Side-chain changes in a nanobody designed against a DUF7768 protein

The target was a DUF7768 domain-containing protein from [Ochrobactrum] quorumnocens: MDGYTILQERCNDNEQPLVIIETPYSGDVEANTAYARVGLLDSLRRGEAPIVSHLLHTQVLDNMRPDERSLGIKAGLAWYQAATKCVVYTDRGISGGTERGIDRAEQHGVAIECRWLEKNAWLAGENSEQH

The starting binder was this nanobody: QVQLQESGGGLVQPGGSLRLSCAASGLIDLILVMGWFRQAPGKEREFVAMIRWRKGGTDYADSVKGRFTISRDNGKNTVYLQMDSLKPEDTAVYYCAASSTYVPGQRRVEEYDSWGQGTQVTVSS

Modelled complex:
């Protein structure tokens, strides 16, 4: 029995839970994106394997085009087939996109957890003007 | 955090009806589930009913199914428990509960993270 090696092997043997992060995107896109990045970091620091679909899909899809927006939404929701947990960050309210995510998580029997970030953490990111 | 305030308890004869209310305040965007539990003297707190906050899906303990109805008022952040055909066995302190997590089933006390102070329901002939 090797207690010291167990800690390293436990990290390698235990996969981080796959989580889908729900945060708003539409509206104030710059502020919502900054908020989503803080939520993503919070999830990573908890030892989770997070995906924030809009941080990824909007790099290649134009959310202003209805067909591309629909494609991104459908692709994002498909991750609930594999997700362990849905994590909702609620500081900026619950958007229609977030509600679709919650609905899909429930359909797949995926647990859902709501989180509130400390106001100073995301206000600092929001107030850090980007000029 | 979420604060919960129950009302509507009282004394009623067997076969009677009562309606309990629970008003939620505070960080209500955290609420995914609300429910009712009850605790009779000398017994552990037991599940009565729950409602999914956004879509309204419900679940009931077998002992109350068909007699009790849980519902919500979206405009007032309030959940109700309509209790019909009351029996002496329904005598208990009824607790409102809420959770910022959703898990399938959601019938266990430890799955709820906010609680009211309780309201007494007494069914006596």

The site combined a helix bearing the acidic Glu99, Asp103 and Glu106, a strand running from Ile112 to Arg115, and loop residues including Thr90, Gly93, Ile94 and Trp116. Numbering is sequential along each chain and follows no antibody scheme.

Each mutant was made from the working design, meaning the best one up to that point, and compared with it. Every gain, loss or tie described here, like every structure, came from computation rather than measurement.

The first mutant carried Y102N in CDR3, where Tyr102 lay against the target's Glu106 and Ile112 and made a backbone hydrogen bond with the latter. Predicted affinity decreased. The model could no longer place the nanobody reliably, suggesting that the backbone bond needed support from the ring's packing.

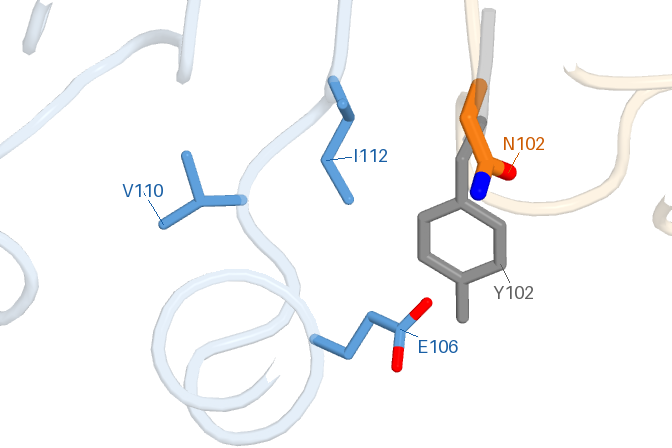
Y102N near target Glu106, Val110 and Ile112, with the old side chain in gray, the new one in orange and target residues in blue. In every panel, a dashed line is a polar contact in that particular model; the text counts only contacts that most of the models share.

L32Q changed a CDR1 leucine that rested on Ile112 and Cys114 of the target strand. Computed binding went down, and no dependable binding arrangement emerged. Glutamine's polar amide was probably a poor match for these nonpolar neighbors.

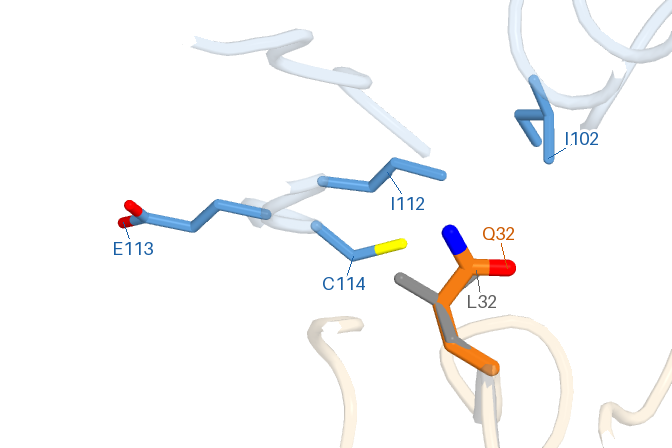
L32Q, laid onto the earlier design's pose, with target Ile102, Ile112, Glu113 and Cys114.

With Y102D, aspartate replaced the tyrosine lying on the target's Glu106 and Ile112. This mutant was expected to be a weaker binder. Its placement was uncertain, but it had given up the ring and may also have brought a repelling negative charge close to Glu106.

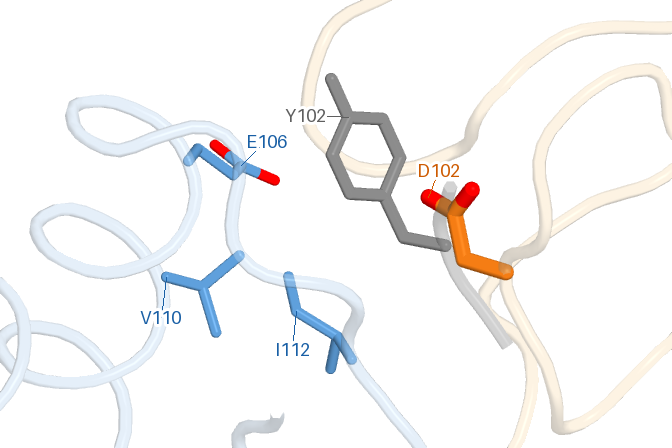
Y102D beside target Glu106, Val110 and Ile112.

L32F put an aromatic ring where the leucine met the target's Ile112 and Cys114. Predicted affinity fell, and the model settled on no clear complex. Since phenylalanine is also hydrophobic, size and shape seemed to matter here too.

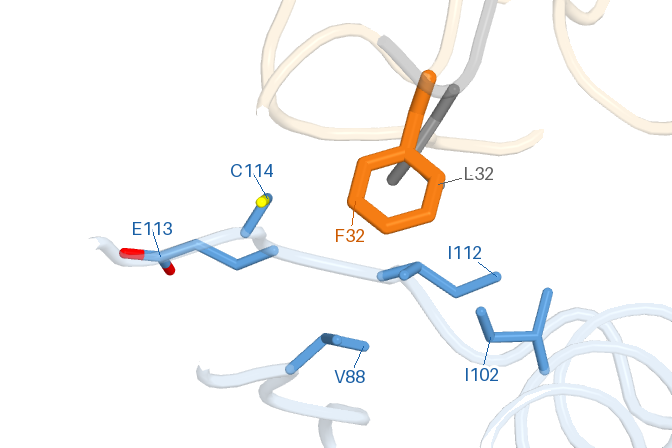
L32F among target Val88, Ile102, Ile112, Glu113 and Cys114.

Elsewhere in CDR1, D29I replaced an aspartate that only grazed the target's Thr90, Gly93, Ile94 and Cys114. Computed binding went up, and this mutant became the working design. Ile29 nestled against Thr90, Gly93, Ile94 and Trp116. A carboxylate is costly to strip of water, so a branched hydrocarbon was probably better able to cover this partly nonpolar patch.

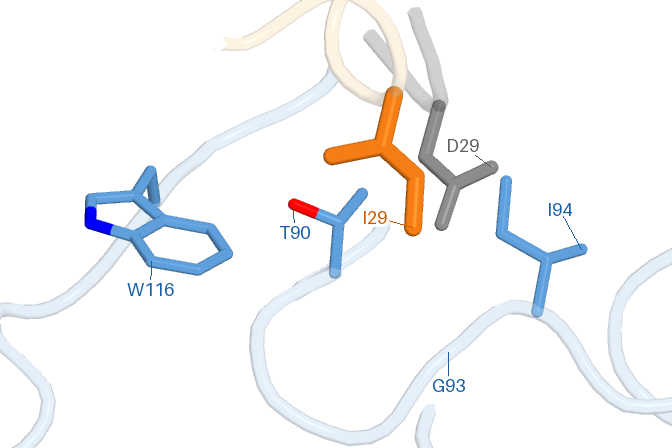
D29I with target Thr90, Gly93, Ile94 and Trp116.

R54L altered CDR2, where Arg54 leaned on the target's Ile94 and formed a salt bridge with Glu99. Predicted affinity fell sharply, leaving no trustworthy structure of the complex. Leucine could offer nonpolar surface but no charge, which pointed to the lost salt bridge as a likely cause.

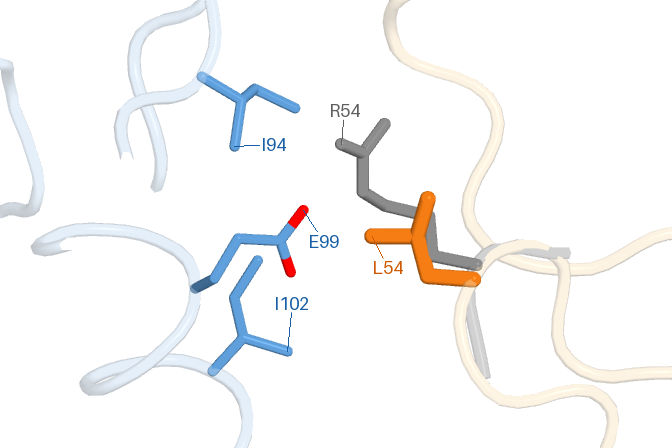
R54L, superimposed on the earlier design's pose, with target Ile94, Glu99 and Ile102.

Y102K exchanged the ring on the target's Glu106 and Ile112 for a flexible, positive side chain. By the model, the mutant was far less likely to bind, and its position on the target was unresolved. Lysine might in principle have paired with Glu106, but charge apparently could not stand in for a broad, flat ring.

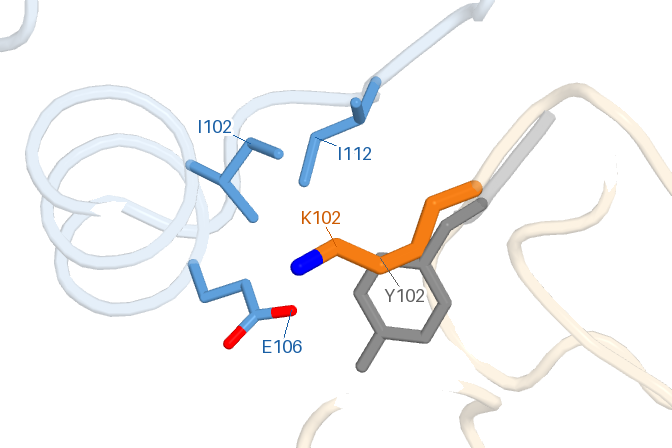
Y102K, laid onto the earlier design's pose, with target Ile102, Glu106 and Ile112.

S100R lengthened a CDR3 residue whose backbone was hydrogen bonded to that of the target's Cys114. Computed binding stayed about level, so the serine was kept. Arg100 made the same bond, as main-chain atoms can with many different side chains, and found no new partner. Meanwhile, the binder's Ile29 lost its contact with target Ile94.

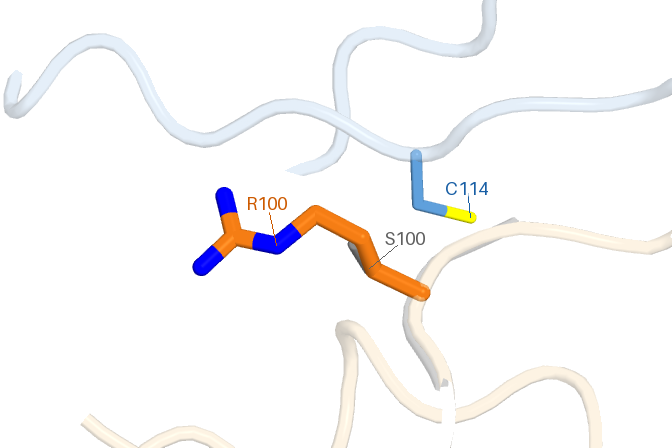
S100R next to target Cys114.

R54E reversed the charge of the arginine that touched the target's Ile94 and paired with Glu99. The result was expected to be a much weaker binder, and it could not be positioned with confidence. An attraction to Glu99 had presumably turned into a repulsion, although the leucine mutant suggested that losing arginine was damaging enough.

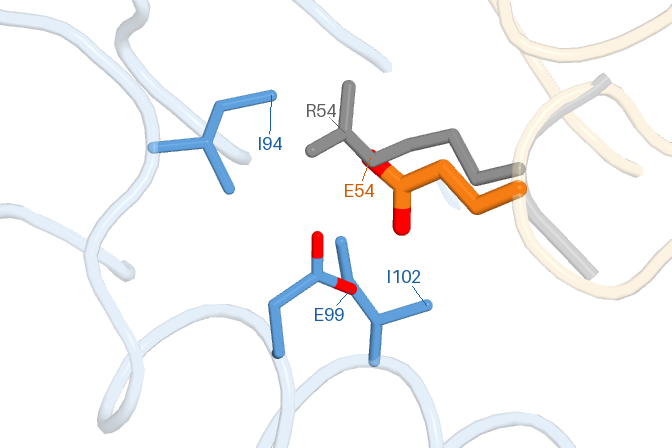
R54E, superimposed on the earlier design's pose, with target Ile94, Glu99 and Ile102.

L30M changed a CDR1 leucine that, in the working design, touched the target's Cys114, Arg115 and Trp116. Predicted affinity rose, and the change was carried forward with D29I. Met30 kept those neighbors and also reached Thr90. Its longer, unbranched chain may have followed the surface more closely while remaining nonpolar.

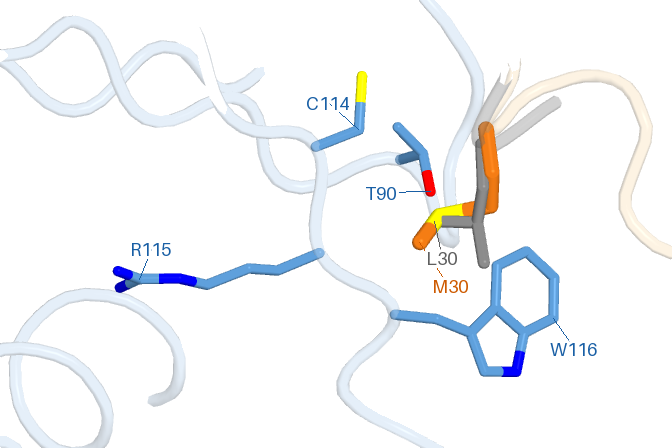
L30M with target Thr90, Cys114, Arg115 and Trp116.

In L32Y, tyrosine took the place of the leucine on the target's Ile112 and Cys114. Computed binding went down steeply, with no convincing arrangement of the two proteins. Together with the glutamine and phenylalanine mutants, this implied a snug, nonpolar spot with little room for a ring.

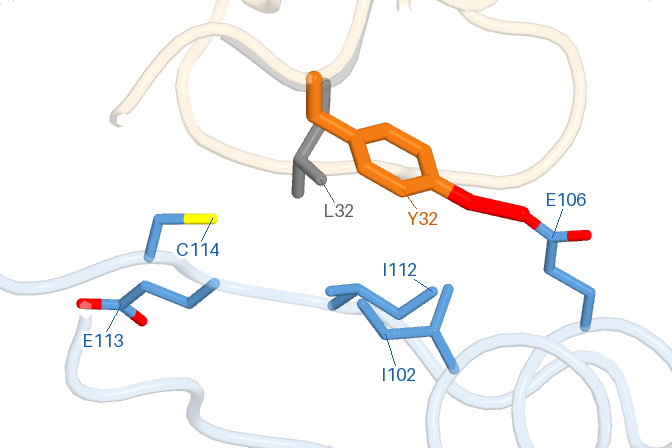
L32Y among target Ile102, Glu106, Ile112, Glu113 and Cys114.

Y102W placed tryptophan where the tyrosine contacted the target's Glu106 and Ile112. Predicted affinity increased, making this the new working design. Trp102 preserved those contacts and the backbone bond to Ile112, and it extended onto target Gly109 and Val110. The larger ring probably supplied more of the flat packing surface that asparagine, aspartate and lysine had lacked.

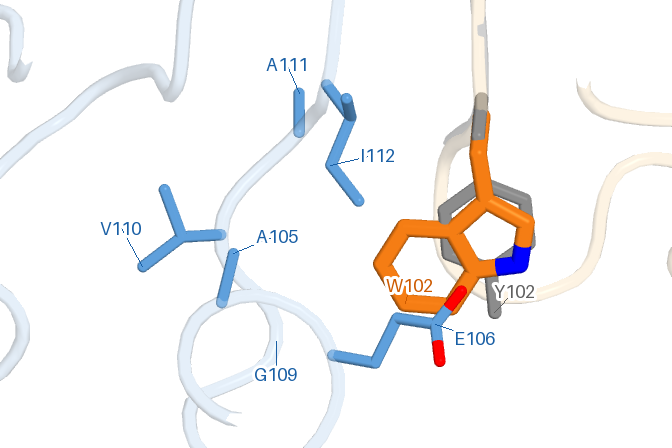
Y102W with target Ala105, Glu106, Gly109, Val110, Ala111 and Ile112.

I28L moved the branch point of a CDR1 side chain that had no lasting contact with the target. Predicted affinity was essentially unchanged, and Ile28 stayed. Leucine did not engage the target either, so this conservative swap likely had little to act on.

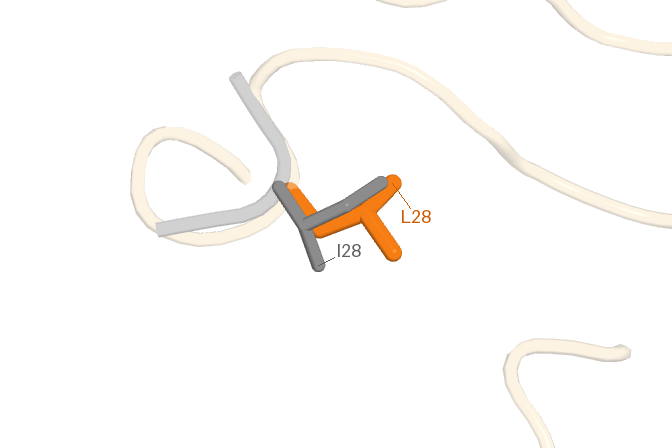
I28L, with no target residue near enough to be drawn.

K55N removed a positive charge in CDR2 that formed salt bridges with the target's Glu99 and Asp103. By the model, the mutant was about as likely to bind as the working design, which kept its lysine. Asn55 made a hydrogen bond to target Glu106 instead. That bond may have offset the loss, or the lysine's bridges may have contributed little to begin with.

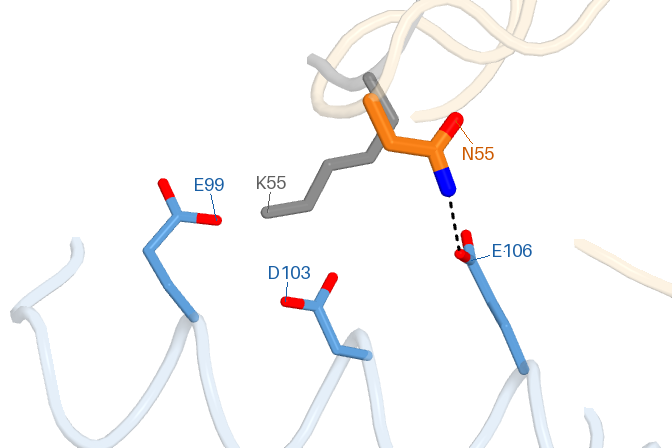
K55N near target Glu99, Asp103 and Glu106.

I29T put threonine in place of the isoleucine covering the target's Thr90, Gly93, Ile94 and Trp116. Computed binding went down, and the change was dropped. Thr29 merely brushed Thr90, Ile94 and Cys114, much as aspartate had. Threonine branches like isoleucine but is smaller and more polar, so the patch appeared to need nonpolar bulk.

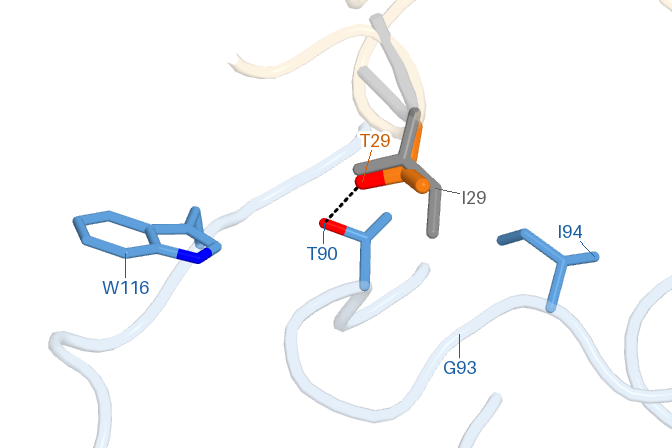
I29T with target Thr90, Gly93, Ile94 and Trp116.

S100R was then tried with Met30 and Trp102 present, at the serine still bonded through its backbone to the target's Cys114. Predicted affinity held roughly steady, and the change was not adopted. Arginine again kept only that bond, consistent with a position that worked through its main chain.

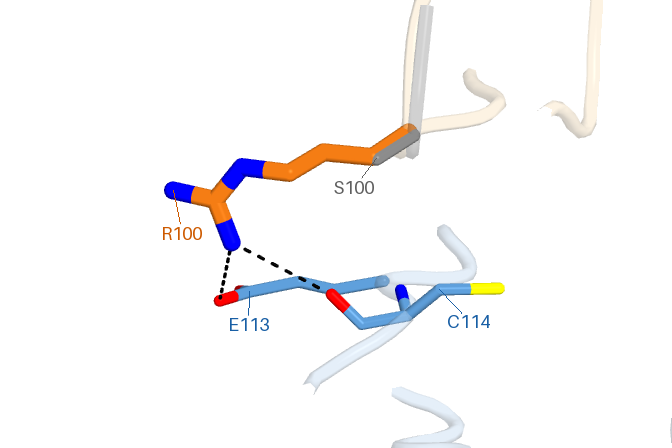
S100R beside target Glu113 and Cys114.

The best design overall carried D29I+L30M+Y102W. Its interface was modelled with confidence, and it was expected to be a much stronger binder than the starting nanobody. Its sequence was: QVQLQESGGGLVQPGGSLRLSCAASGLIIMILVMGWFRQAPGKEREFVAMIRWRKGGTDYADSVKGRFTISRDNGKNTVYLQMDSLKPEDTAVYYCAASSTWVPGQRRVEEYDSWGQGTQVTVSS

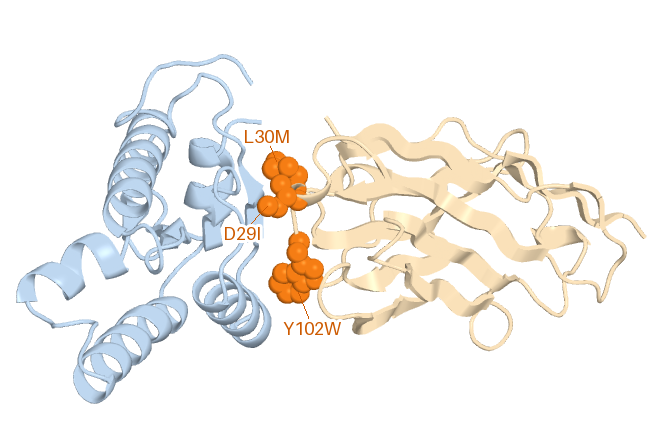
The whole final complex, with the target in pale blue, the binder in pale orange and the side chains of D29I+L30M+Y102W as orange spheres.

Taken together, the predictions favored a binder whose CDR1 laid well-fitted nonpolar side chains over the target's loops and strand. That meant isoleucine at 29 against Thr90, Gly93, Ile94 and Trp116, methionine at 30 reaching both Thr90 and the end of the strand, and leucine at 32 on Ile112 and Cys114. In CDR3 they favored a large aromatic at 102, with tryptophan ahead of tyrosine, while the backbones of 100 and 102 bonded to the target strand. In CDR2 they favored arginine at 54, paired with target Glu99.

Binder positions 28, 55 and 100 tolerated the replacements tried but gained nothing from them. The things to avoid, by the model, were small polar or acidic residues at 29, a polar amide or an aromatic ring at 32, a neutral or acidic replacement for Arg54, and the loss of the ring at 102, even in exchange for a charge that looked complementary.